Student: Which surface of the target, a DUF5333 domain-containing protein from Rhodobacterales, does this 94-residue minibinder cover?

Target: MFRLTQIALALSLTVTAGMAQALPPLGDNPRVRAEFLSAAVGDEIRKNCPTISARFFRVMARAKELEDYALSLGYTKDDITRMRKDPANKAELKRLRDTYLAQNGVTPGDAESYCRLGLAEIEKNSLTGWLLRAN

Starting binder: EEEKEEELEEEIEKLVEEFEEDLKSELEKLRSSGSDSSFNFEEIFEKFYSRWKKIGKEYFSEDDSEEQKEEFEKQGDKVMEKLYNKFREFEEEE

Modelled complex:
């Protein structure tokens, strides 16, 4: 069972019950997961494709916007730090990243496969592609 | 003009040196305290980002070409990438 499916079901029940200010784990938030995944995929692309680099200032801007989003929902900076350092979250992010890469034709050790994906992401201006620059 | 370019290069060099020392200091803290200490990597990069933008504002006006501003941003991105790669190598050794 996918973690996103479990998150959606748990959040739905919490919202319906009108829970007394208990927030779900931040690492289960769909936007947080999607944006972390896009950054993780982009990071693998830039590390493995010599002609693609990261737009690190865009990475920082998106990170700040995501932090503001989490704060607006009532999470604290400590919650954000705890989410980022949680070994279970790190392992799940790595798994999702590797699954996305494999599903999109990336072969580990094959720089050209990373470059093809990176260029495709840039072309469609996906969450990942917006973070990248073709050189 | 030439004096301004020299000042810009000096400010960039100083910023990069400060950033390298901040990263080195944080990596030493992580090594000595294990996983208990709060990691300040994001704070260090946020400081770099803020300082880089300040330098850009100081040395480029709104009337300067988009091309000049884009090149300054690309330079900052390249510096960030080099230092981030060093950090990721250390992190993966863990």
């Amino acid at each position: 069972m996918f973690r996103l499916t479990q998150i959606a079901l748990a959040l739905s029940l919490t919202v319906t019950a009108g829970m007394a200010q208990a927030l779900p784990p931040l690492g289960d938030n769909p936007r947080v997961r999607a944006e972390f995944l896009s950054a993780a995929v982009g990071d693998e692309i830039r590390k493995n494709c010599p002609t693609i680099s990261a737009r690190f200032f865009r990475v920082m801007a998106r990170a700040k916007e995501l932090e503001d989003y989490a704060l607006s929902l009532g999470y604290t900076k400590d919650d954000i730090t705890r989410m980022r350092k949680d070994p279970a979250n790190k392992a799940e992010l790595k798994r999702l990243r590797d699954t996305y890469l494999a599903q999109n034709g990336v072969t580990p050790g094959d720089a050209e496969s990373y470059c093809r994906l990176g260029l495709a992401e840039i072309e469609k201006n996906s969450l990942t592609g917006w973070l990248l620059r073709a050189n | 003009e030439e004096e301004k370019e020299e000042e810009l290069e000096e400010e960039i060099e100083k910023l990069v040196e400060e950033f390298e020392e901040d990263l080195k200091s944080e990596l030493e803290k992580l090594r000595s305290s294990g996983s208990d200490s709060s990691f300040n990597f994001e704070e260090i990069f946020e400081k770099f980002y803020s300082r880089w933008k300040k330098i850009g504002k100081e040395y480029f006006s709104e009337d300067d070409s988009e091309e000049q501003k884009e090149e300054f941003e690309k330079q900052g991105d390249k510096v960030m990438e080099k230092l981030y790669n060093k950090f990721r190598e250390f992190e993966e050794e863990e």

Tutor: Its second and third helices cover a hydrophobic patch, target F56, F57 and M60, bordered by the basic R46, K47, R55, R84 and R133. All structures and binding effects here are computed, not measured.

Student: Are S38V and E92L together predicted to strengthen or weaken binding?

Tutor: Neither; predicted binding stays about the same. Binder S38 only grazes target K85, and neither new side chain makes a lasting contact. The starting design remains the current lead.

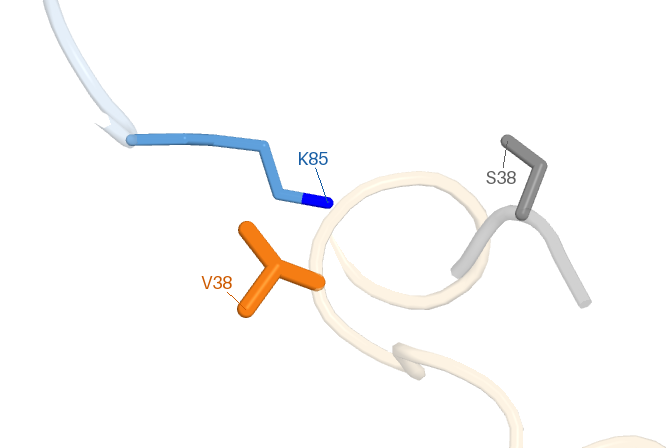
S38V near target K85, with the old binder overlaid on the new pose; old side chains are gray, new ones orange and target residues blue. The close-ups each come from a single predicted structure, whose polar contacts are dashed; some don't hold up in repeat predictions, and the text doesn't count them.

Student: Do E42W and D77P loosen the binder's hold?

Tutor: Yes, the predicted hold is greatly reduced, with no reliable pose. In the current lead, E42 forms a salt bridge with target R84. D77 rests against target R55, pairs with R133 and hydrogen-bonds to the backbone of F56 and F57. Both charges disappear, and proline may also distort the helix.

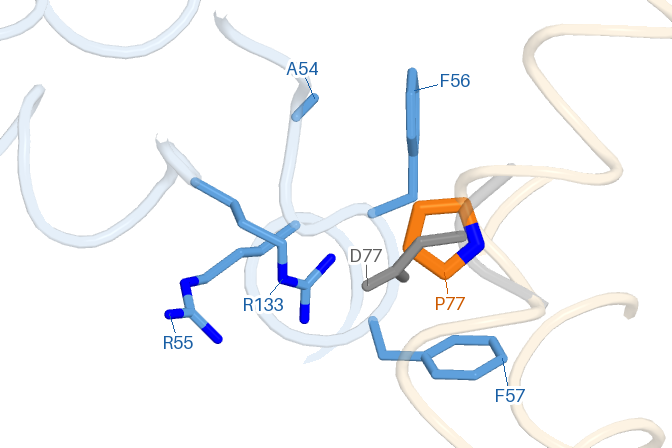
D77P overlaid on the earlier pose, near target R55, F56, F57 and R133.

Student: Is binding lower or higher after E46A and Y84R?

Tutor: Lower in the prediction, and the pose is uncertain. Binder E46 lay against target M60, and Y84 against target R46 and F56. Arginine beside that R46 could be repelled, though neither substitution is isolated.

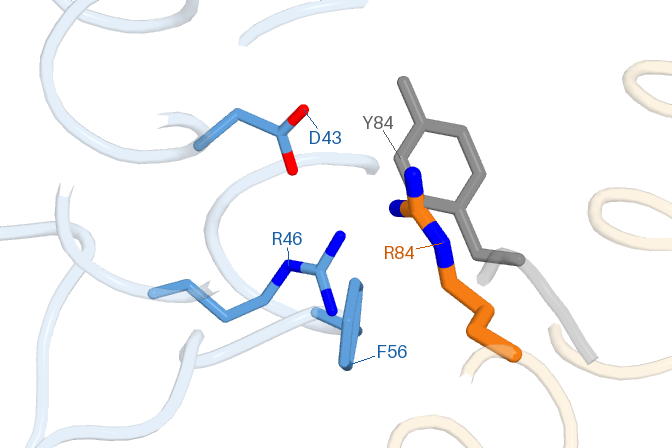
Y84R near target D43, R46 and F56.

Student: How does binding shift, if at all, with Y49E and E81M?

Tutor: Predicted binding hardly shifts, so the current lead stays. Binder position 49 keeps target F57 but loses M60. Methionine at 81 trades a salt bridge with target R46 for packing, still touching F56. New contacts, including binder F45 against target F56, may compensate.

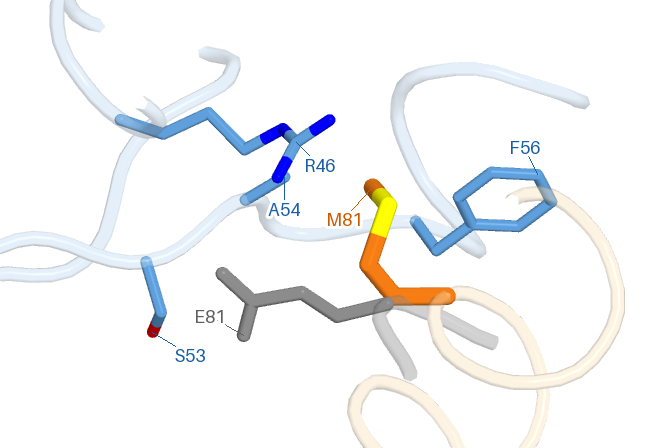
E81M near target R46 and F56.

Student: Should D77E and E81I strengthen or weaken binding?

Tutor: They are predicted to weaken it sharply, leaving no dependable pose. Glutamate keeps D77's charge, but its extra carbon may spoil the hydrogen bonds to the target backbone. Isoleucine also removes the salt bridge to target R46.

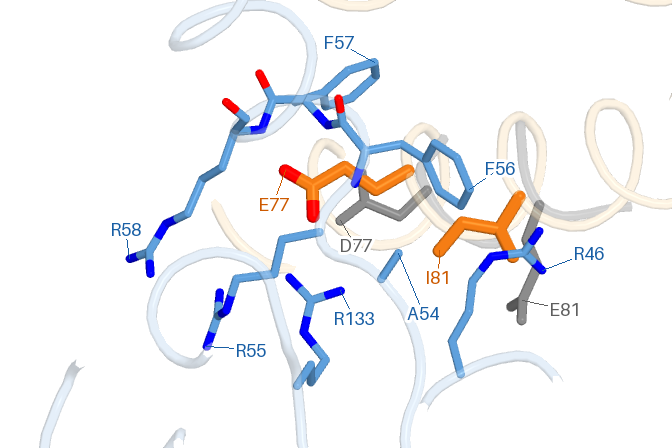
D77E and E81I overlaid on the earlier pose, near target R46, F56, F57 and R133.

Student: Do E73D and E81Q reduce the hold?

Tutor: Yes, the modelled hold is reduced. Both positions still touch their target rings, 73 at F57 and 81 at F56, but Q81 merely packs against target R46 where glutamate formed a salt bridge. Since M81 also lost that bridge, the short, charged aspartate may be a poor partner for F57.

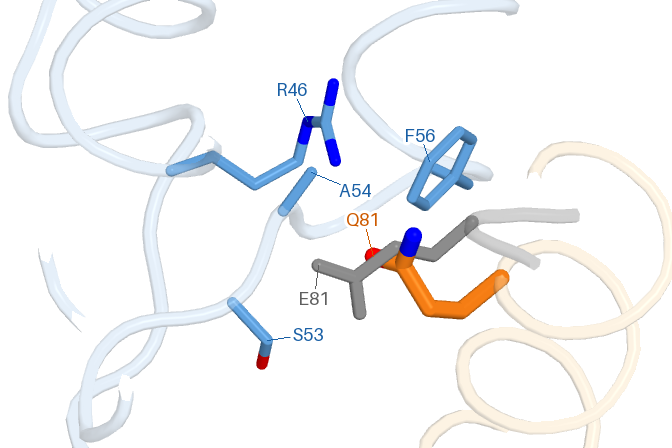
E81Q near target R46 and F56.

Student: Is binding lower or higher after E73I and E81N?

Tutor: Higher, by prediction, and this candidate becomes the current lead. Isoleucine replaces a charged side chain against target F57 with a hydrophobic one. N81 gives up the bridge to target R46 but hydrogen-bonds to the backbone of A54, still touching F56. Together these seem to outweigh binder E70's lost bridges to target R55 and R133.

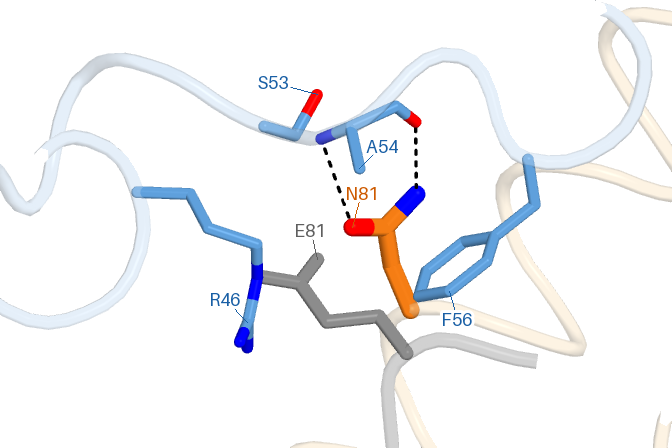
E81N near target R46, A54 and F56.

Student: How does binding shift with K74F and D77W?

Tutor: It shifts far downward in the model, with no trustworthy pose. K74 only brushed target R133, so the likelier cause is bulky tryptophan, which cannot reproduce D77's salt bridge and backbone bonds.

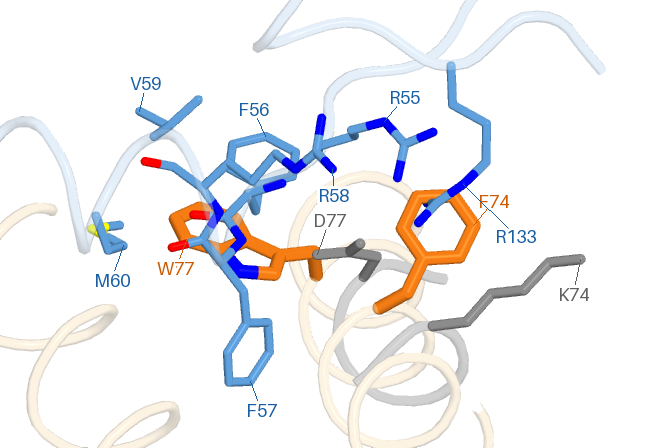
D77W and K74F overlaid on the earlier pose, near target R55, F56, F57 and R133.

Student: Would F39Q and K74Y strengthen or weaken binding?

Tutor: They are predicted to weaken it. Position 39 loses its packing against target K85. Y74 settles against target R133, but the binder moves and D77 loses its bridge to that arginine, perhaps a poor exchange.

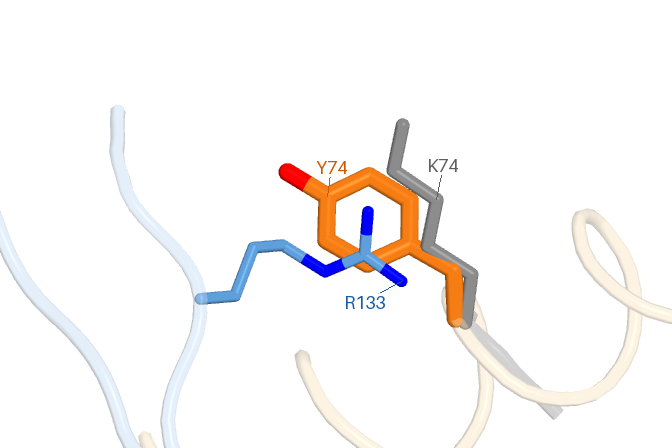
K74Y near target R133.

Student: Do I73E and F90W loosen the hold?

Tutor: Yes, the computed hold is looser. Glutamate still touches target F57, while binder position 90 has no stable target contact either way. That suggests isoleucine suits the ring better, although W90 could act indirectly.

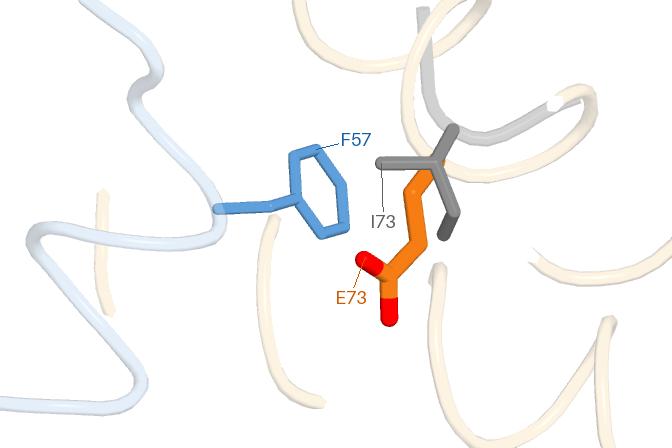
I73E near target F57.

Student: Is binding lower or higher after Y49M and N81F?

Tutor: Predicted binding is lower. M49 keeps tyrosine's contacts with target F57 and M60. F81 packs against target R46 and F56 but loses the A54 hydrogen bond. The pose moves, and binder Y84 and N85 lose target R46, possibly displaced by the ring.

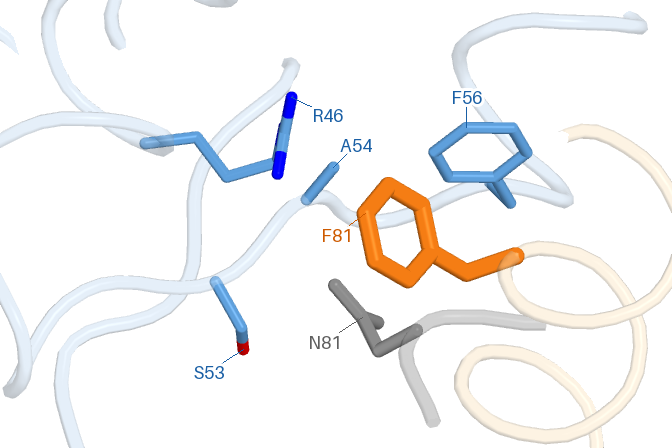
N81F near target R46, A54 and F56.

Student: How do E46N and I73M shift binding?

Tutor: Steeply downward in the prediction, with no credible pose. Binder E46 scarcely reached target M60, and I73 lay against F57. Flexible methionine may fit less well than branched isoleucine, but the contacts don't explain so large a drop.

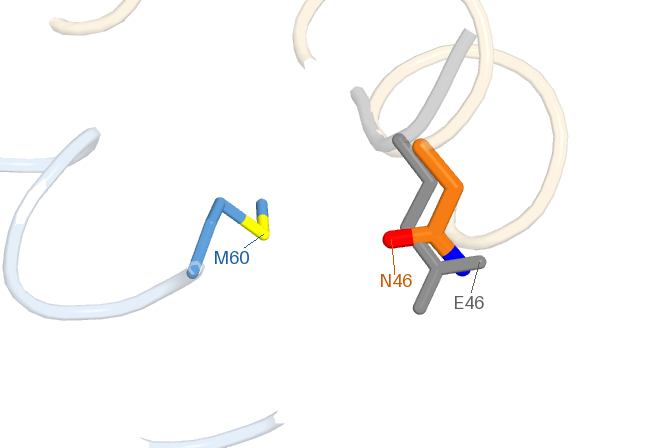
E46N near target M60.

Student: Are F39Q and D77N expected to strengthen or weaken binding?

Tutor: To weaken it greatly, the model says. The binder sits differently, and neither position keeps a stable target contact. Asparagine has aspartate's size without its charge. F39Q accompanied a milder drop earlier, which suggests that D77's charge matters.

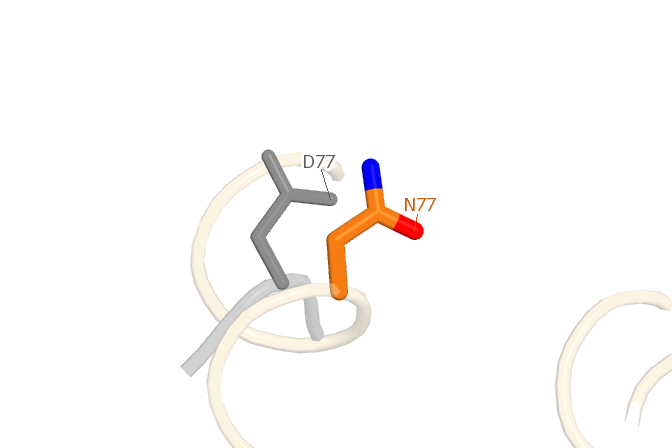
D77N, with the old binder overlaid on the new pose and no target residue close enough to draw.

Student: Do E46Y and Y84A reduce the hold?

Tutor: No, the predicted hold becomes firmer, making this the current lead. Tyrosine packs against target M60, which glutamate hardly reached, and aromatic rings generally suit methionine. Binder A84 leaves target R46 but keeps F56, and E70 regains its bridge to target R133. Either substitution could be responsible.

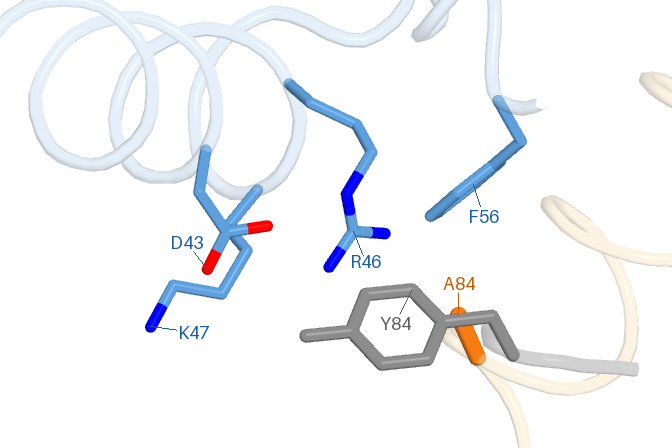
Y84A near target R46 and F56.

Student: Is binding lower or higher after Y49W and I73F?

Tutor: Much lower, as modelled. W49 keeps target F57 and M60 and adds A61, while F73 still meets F57. Two larger rings may crowd that phenylalanine, though the contacts alone don't show why binding falls.

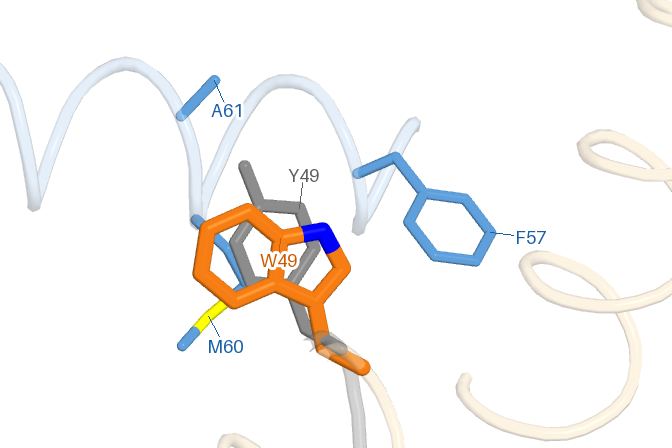
Y49W near target F57, M60 and A61.

Student: How does binding shift with S38R and S50L?

Tutor: It shifts upward in the prediction, and this becomes the current lead. Neither position has a lasting target contact before or after, so the contacts offer no explanation. Both residues favor helices more than serine does, which might steady the binder.

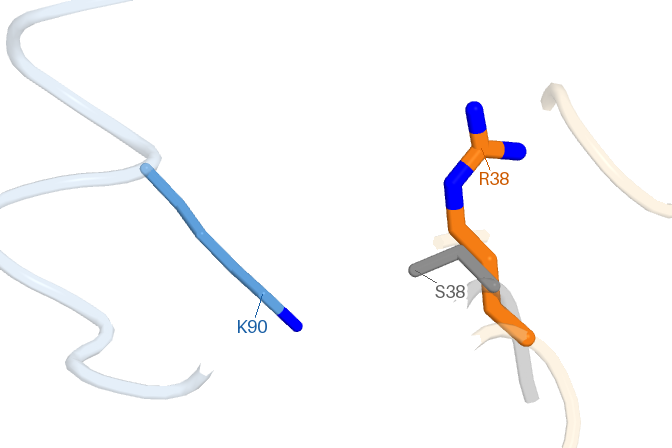
S38R near target K90.

Student: Should N81F and R88E strengthen or weaken binding?

Tutor: They are predicted to weaken it severely, and no reliable pose emerges. N81 touched target S53 and F56 and bonded to the A54 backbone. R88 lay along target K47 and bonded to its backbone. Neither replacement side chain can donate those hydrogen bonds.

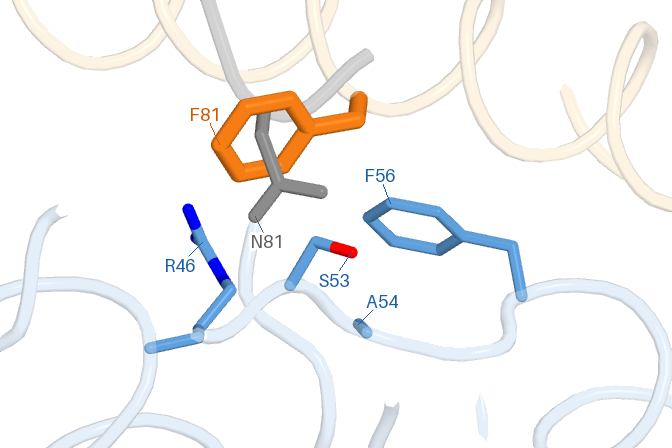
N81F near target R46, S53, A54 and F56.

Student: Which design is best overall?

Tutor: The one carrying S38R, E46Y, S50L, E73I, E81N and Y84A. It is predicted to bind far better than the start, and its modelled interface is reliable.

Final binder: EEEKEEELEEEIEKLVEEFEEDLKSELEKLRSSGSDSRFNFEEIFYKFYLRWKKIGKEYFSEDDSEEQKEEFIKQGDKVMNKLANKFREFEEEE

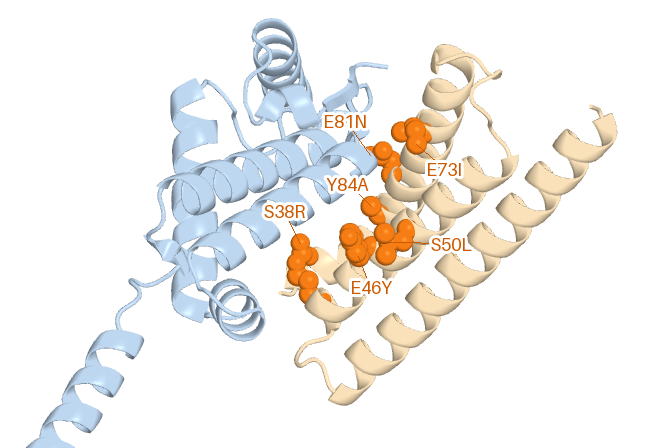
The final complex, with the target pale blue, the binder pale orange and side chains that differ from the start as orange spheres.

Student: What does this target want from a binder?

Tutor: The predictions favor aspartate at binder position 77, bonding to the backbone of target F56 and F57 and pairing with R133. Every candidate replacing it fares far worse, though each carries a second substitution.

Around it, they favor well-fitted nonpolar contacts: binder Y49, W52 and I73 on target F57, Y46 on M60, and M80 and a small A84 on F56. Asparagine at 81 and arginine at 88 supply further hydrogen bonds to the target backbone. At the rim, binder E42, E70, E91 and E92 pair with target R84, R133, R46 and K47 respectively.

With paired substitutions blurring the blame, the predictions argue against changing binder D77, putting phenylalanine at 81 or arginine at 84, and enlarging 49 and 73 together.